Nanobody substitutions and computed binding to PuuR

The target is the HTH-type transcriptional regulator PuuR from Escherichia coli.

Target sequence: MSDEGLAPGKRLSEIRQQQGLSQRRAAELSGLTHSAISTIEQDKVSPAISTLQKLLKVYGLSLSEFFSEPEKPDEPQVVINQDDLIEMGSQGVSMKLVHNGNPNRTLAMIFETYQPGTTTGERIKHQGEEIGTVLEGEIVLTINGQDYHLVAGQSYAINTGIPHSFSNTSAGICRIISAHTPTTF

Starting nanobody sequence: QVQLVESGGGLVQPGGSLRLSCVASGFDLSSYPTIAMGWFRQAPGKEREGLSLINFLLGGKTSYSDSVKGRFTISRDNAKNTVYLQMNSLKPEDTAVYYCVALLRYGTTVNQYWGQGTQVTVSS

All structures and effects described here come from computation, not from experiment.

With the starting nanobody as the reference and each chain numbered sequentially, what does L53->I + N55->E + V110->Y do in the binding loops CDR2 and CDR3?

Result: Computed binding goes down. The mutant reshapes a hydrophobic side chain, adds a negative charge and introduces an aromatic ring. Neither it nor the starting nanobody has a reliable placement on PuuR, so contacts cannot explain the drop.

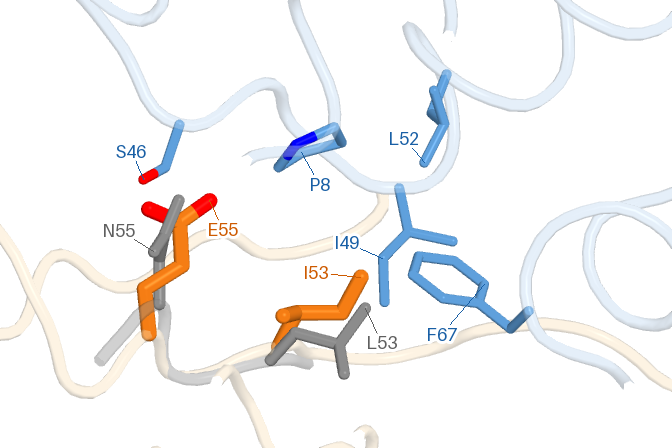
L53->I + N55->E, with old side chains gray, new ones orange and target P8, S46, I49, L52 and F67 blue, the old binder overlaid on the new pose. These views use one predicted model apiece and draw its polar contacts as dashes; the discussion ignores those that don't recur across predictions.

What happens with I35->Y + L103->N + T108->W, in CDR1 and CDR3?

Result: The combination is computed to be unfavorable. Two positions gain large aromatic rings, while a leucine gives way to a polar amide. The nanobody still finds no well-defined position on the target, and the reference stays.

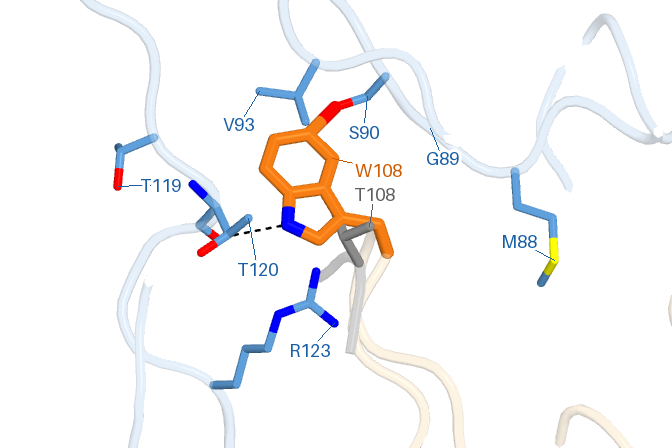
T108->W with target M88, V93, T119 and R123, the old binder superimposed on the new pose.

How does L53->T + L57->I, both in CDR2, compare?

Result: Computed binding falls. Both leucines become residues that branch next to the backbone, with threonine also adding a hydroxyl. The binding geometry remains too uncertain to say which matters.

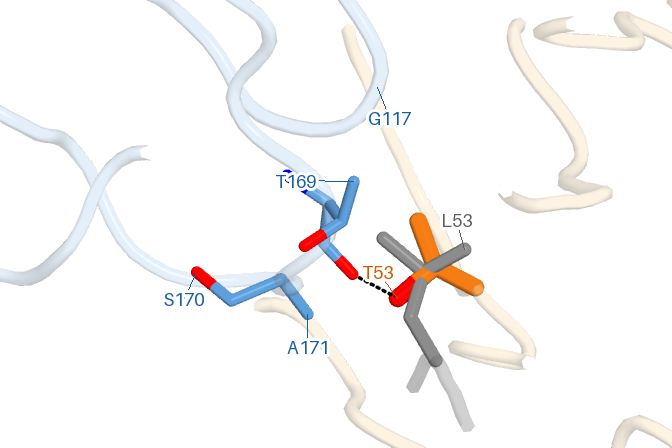
L53->T with target G117, T169, S170 and A171.

What about L58->T + Q112->Y, in CDR2 and CDR3?

Result: This pair also lowers computed binding. Position 58 becomes smaller and more polar, and position 112 trades an amide for an aromatic ring. There is no trustworthy interface from which to read a cause.

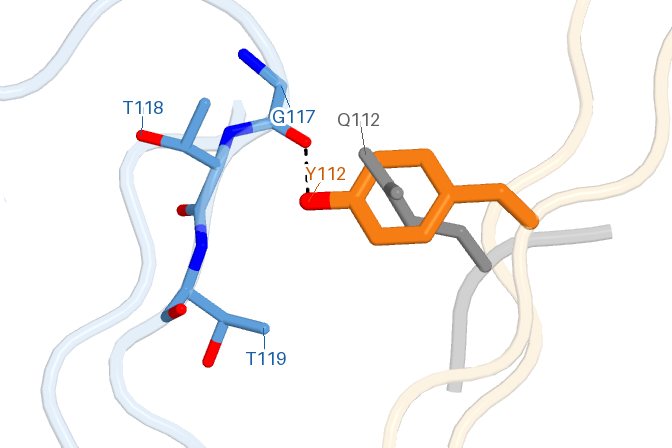
Q112->Y with target G117, T118 and T119.

What is the effect of N55->H + Q112->N in the same two loops?

Result: It is computed to be unfavorable. Histidine puts a ring in place of one amide, and asparagine shortens the reach of the other by a carbon. Where these groups would meet PuuR is unresolved.

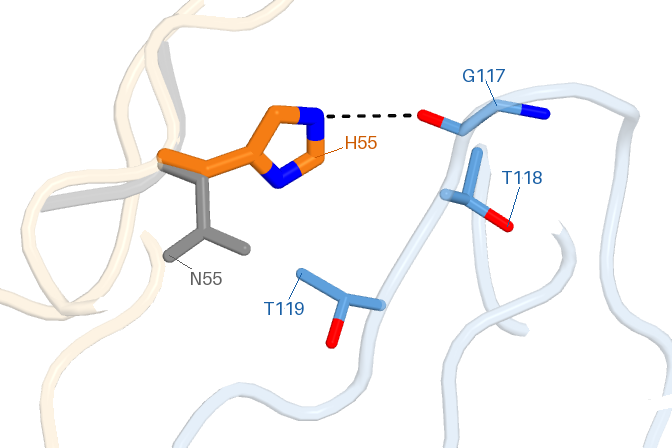
N55->H with target G117, T118 and T119, the old binder overlaid on the new pose.

How does L53->Y + R105->Y + V110->T fare across CDR2 and CDR3?

Result: Computed binding goes down. The mutant adds two tyrosines, gives up a positive charge and replaces valine with a polar residue of similar shape. Its placement is again unreliable, leaving the cause open.

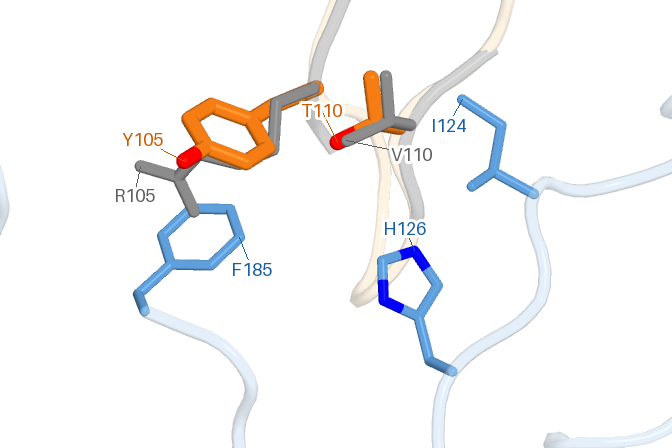
R105->Y + V110->T with target I124, H126 and F185, the old binder overlaid on the new pose.

What follows from L103->T + Q112->S, both in CDR3?

Result: The pair is computed to be unfavorable. Two short hydroxyl-bearing side chains do not settle the nanobody on a site, and the starting sequence remains the reference.

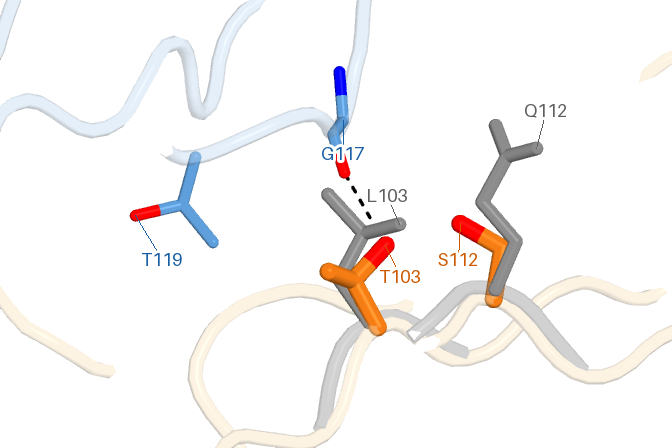
L103->T + Q112->S with target G117 and T119, the old binder superimposed on the new pose.

What does I35->L + L57->V do in CDR1 and CDR2?

Result: Computed binding goes up sharply, and this mutant becomes the reference. The nanobody now takes a well-defined position against strands and adjoining loops of PuuR. Its V57 rests against target V140 and D147, while its L35 only grazes target T142, D147, S167 and T169. A compact valine may fit against the strands where longer side chains do not, although the paired substitutions cannot be credited separately.

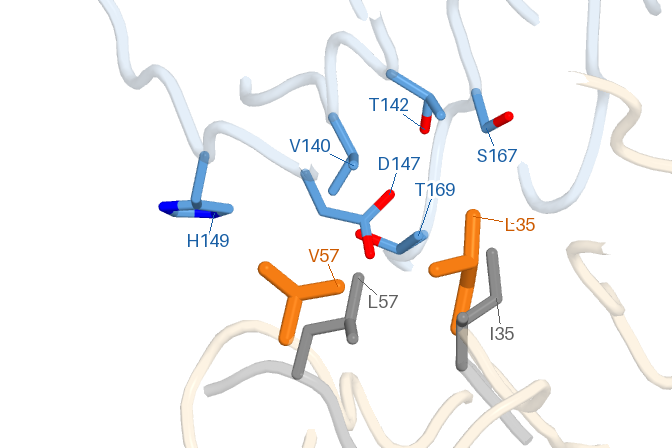
I35->L + L57->V with target V140, T142, D147, H149, S167 and T169.

On this reference, what is the effect of T108->S + Q112->R in CDR3?

Result: Computed binding rises, and both substitutions are kept. Nanobody T108 hydrogen-bonds to target E122, whereas S108 bonds to the backbone of target N144 and P163. Both make a backbone hydrogen bond to target S165. Losing the methyl group may let the hydroxyl approach the target's main chain. Nanobody R112 preserves the glutamine's hydrogen bond to the backbone of target G117. In the nanobody framework, S63 gains contact with target S170 and F40 loses contact with target P116.

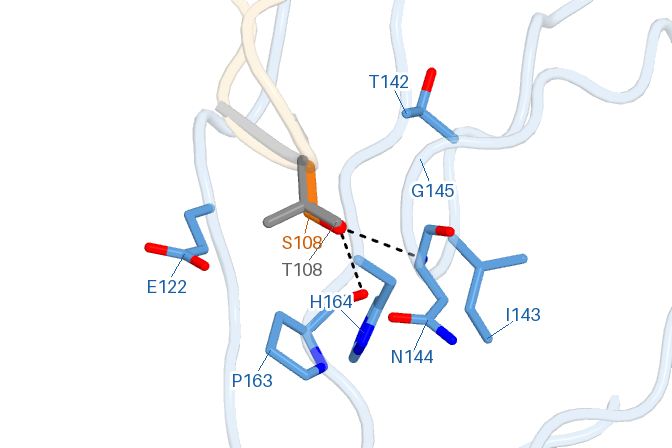
T108->S with target E122, N144, G145 and P163.

What happens with L35->P + N55->A + R105->H, one in each CDR?

Result: Computed binding drops steeply, and the placement becomes uncertain. In the reference, N55 hydrogen-bonds to target E138 and T169, and R105 forms a salt bridge with target D147. Alanine has no polar side chain, histidine is shorter than arginine and mostly neutral, and proline constrains the backbone. Any of these could contribute.

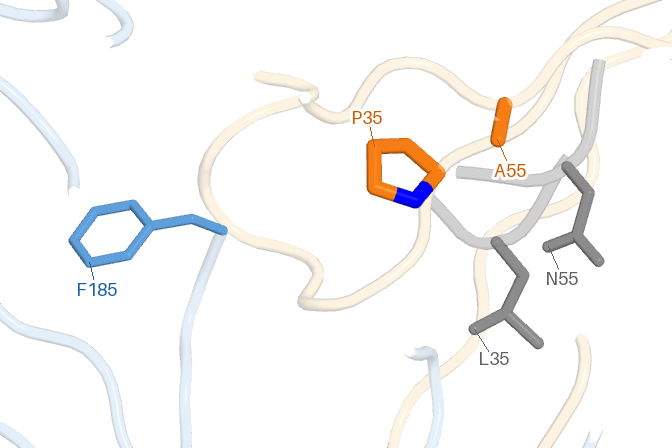
L35->P + N55->A with target F185, the old binder overlaid on the new pose.

How does V57->H + L103->N + V110->T, in CDR2 and CDR3, compare?

Result: It is computed to be strongly unfavorable, with no dependable binding geometry. In the reference, V57 lies against target V140 and D147, L103 against target G117, and V110 against target T119. All three hydrophobic side chains become polar. Burying polar groups is costly unless they find partners, which may explain the loss.

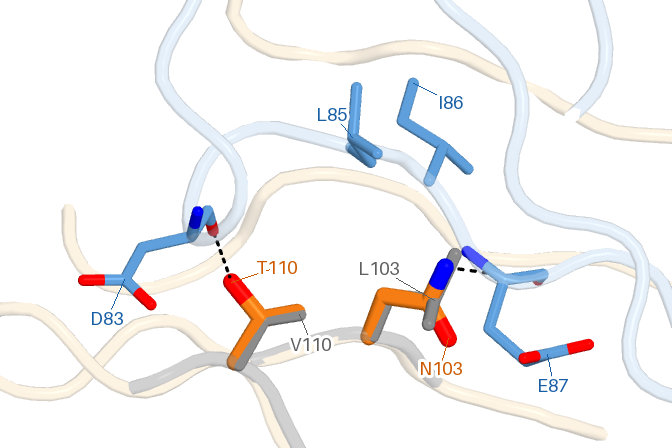
L103->N + V110->T with target D83, L85, I86 and E87, the old binder overlaid on the new pose.

What about L35->Q + A36->Q + R105->Q, in CDR1 and CDR3?

Result: Computed binding falls a long way, and the nanobody no longer has a clear position. The reference's small A36 sits against target T169, where glutamine may be too bulky. Glutamine at 105 also lacks the charge for a salt bridge with target D147, and at 35 it brings a polar group to a lightly touching position.

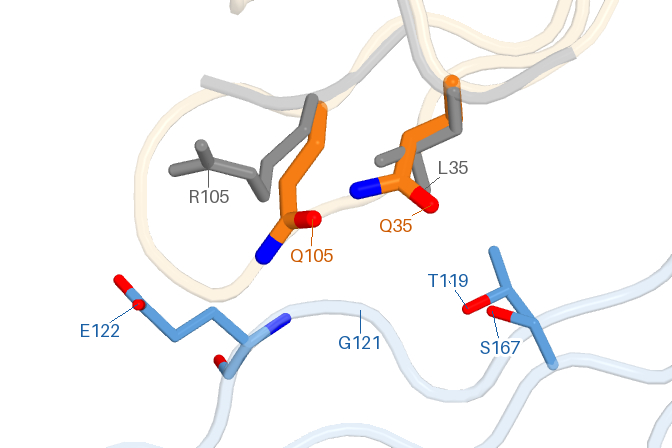
L35->Q + R105->Q with target T119, G121, E122 and S167, the old binder superimposed on the new pose.

What does D28->N + S108->T + V110->P do in CDR1 and CDR3?

Result: Computed binding goes down. Nanobody position 28 makes no lasting contact in either form. Threonine at 108 loses serine's hydrogen bonds to the backbone of target N144 and P163. Proline at 110 touches target G121 and S165 as well as T119, but nanobody L103 and R112 lose their interactions with target G117. The added contact apparently does not make up for these losses.

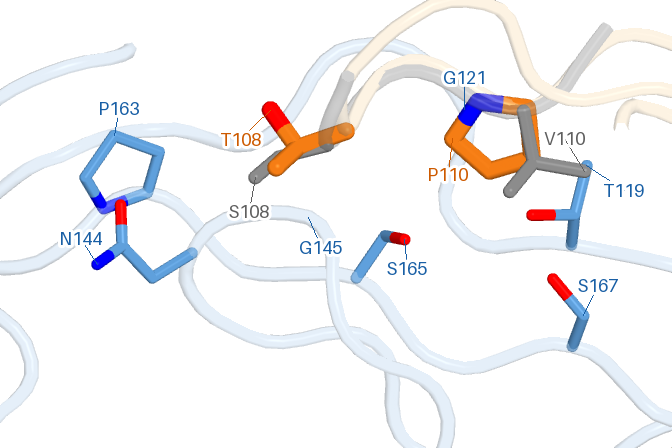
S108->T + V110->P with target T119, G121, N144, P163 and S165.

What is the effect of N55->S + L58->D + K61->R, all in CDR2?

Result: The set is computed to be slightly favorable and becomes the reference. Nanobody R61 keeps the lysine's salt bridge with target E138 and also touches and hydrogen-bonds to target H149, as its broad guanidinium group can serve several partners. Serine at 55 retains the bond to target T169 but not to E138, and aspartate at 58 has less contact with target H149 than leucine does. Nanobody L35 settles against target T169. These trades may explain why the gain is small.

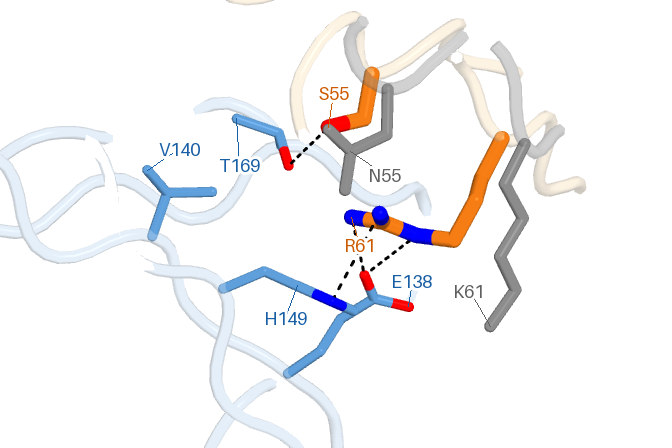
N55->S + K61->R with target E138, V140, H149 and T169.

How does R105->H + G107->L + R112->H fare within CDR3?

Result: Computed binding declines. Nanobody H105 hydrogen-bonds to target D147 in place of the salt bridge, and leucine at 107 merely brushes target G145. Histidine at 112 keeps the bond to the backbone of target G117. Some contacts appear elsewhere, but nanobody L53, S55 and L103 lose packing against target S170, T169 and G117, respectively. The missing charge pair and looser packing are plausible causes.

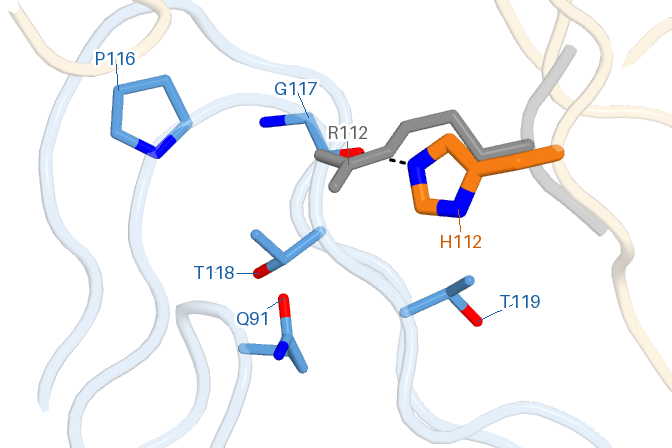
R112->H with target Q91, P116, G117, T118 and T119.

What happens with S31->T + F56->Y, in CDR1 and CDR2?

Result: Computed binding is about unchanged, and the reference stays. Neither position has persistent contact with PuuR before or after, so the added methyl and hydroxyl groups probably have little to act on.

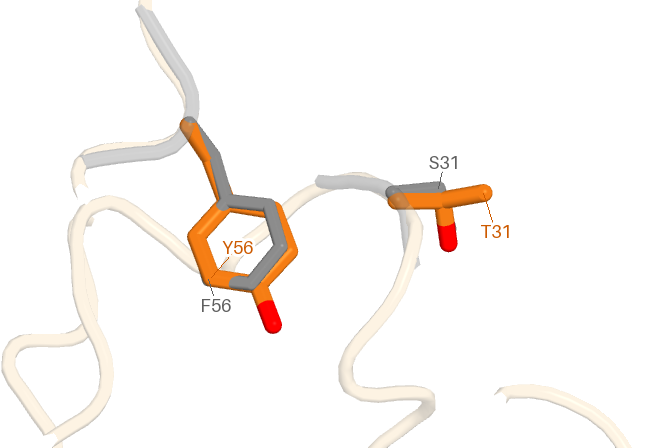
S31->T + F56->Y, with no target residue near enough to be drawn.

What does L35->I + S108->T + T109->V do in CDR1 and CDR3?

Result: The mutant is computed to be roughly neutral and is not carried forward. Isoleucine at 35 still meets target T169. Threonine at 108 exchanges serine's bonds to the backbone of target N144, G145 and P163 for one to target R123, while valine at 109 loses the hydrogen bond to target E122. New contacts, including nanobody F40 with target P116 and nanobody D58 with target H149, may compensate.

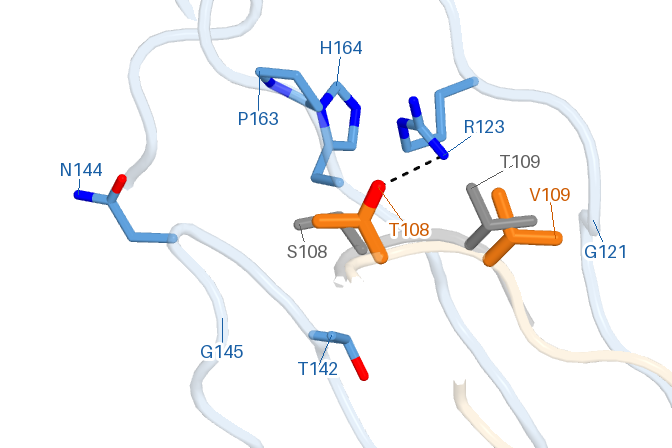
S108->T + T109->V with target G121, R123, T142, N144 and P163.

How does R105->N + S108->L + V110->L, all in CDR3, compare?

Result: Computed binding goes down sharply. Nanobody N105 hydrogen-bonds to target D147 but cannot form the salt bridge. Leucine at 108 lies against target R123 and loses the bonds to target N144, G145, P163 and S165. Leucine at 110 still touches target T119, though nanobody L103 parts from target G117. Losing the charge pair and the hydrogen-bond network together probably accounts for much of the drop.

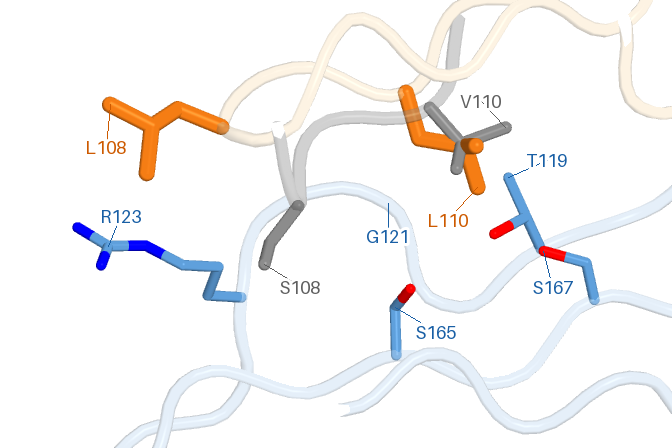
S108->L + V110->L with target T119, G121, R123, S165 and S167, the old binder overlaid on the new pose.

The best design of the series carries I35->L + N55->S + L57->V + L58->D + K61->R + T108->S + Q112->R. Its computed binding is far above that of the start, and its interface is predicted with confidence.

Final nanobody sequence: QVQLVESGGGLVQPGGSLRLSCVASGFDLSSYPTLAMGWFRQAPGKEREGLSLISFVDGGRTSYSDSVKGRFTISRDNAKNTVYLQMNSLKPEDTAVYYCVALLRYGSTVNRYWGQGTQVTVSS

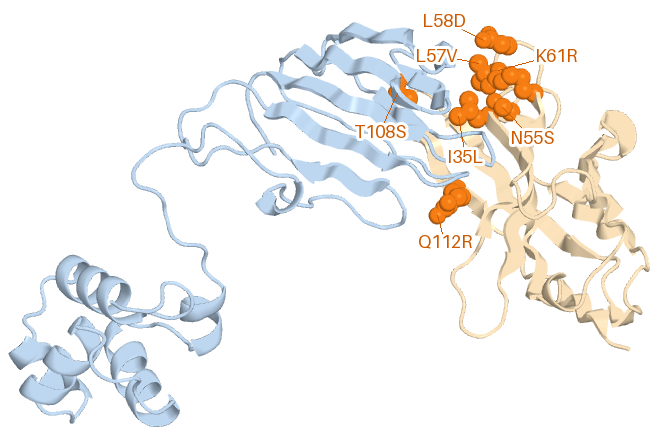
The whole final complex, with the target pale blue, the nanobody pale orange and side chains that differ from the start as orange spheres.

What does PuuR want from a binder? Because every mutant combines substitutions, preferences at single positions are inferences. The predictions favor a compact hydrophobic residue at nanobody position 57, against target V140 and D147. They also favor positive charges facing the acidic residues of the strands: arginine at 105 for target D147, and arginine or lysine at 61 for target E138, with arginine also reaching target H149. Around target T169, the favored nanobody residues are leucine or isoleucine at 35, alanine at 36, leucine at 53 and a small hydrogen-bonding residue at 55.

In CDR3, the predictions favor a small hydroxyl side chain at 108, where serine reaches the target backbone and threonine is tolerated in one combination. Hydrophobic L103 and V110 of the nanobody cover target G117 and T119, while its R112 hydrogen-bonds to that loop's backbone. The predictions disfavor combinations that remove the charge at 105, put bulky residues at 36 or 108, or make 57, 103 and 110 polar together.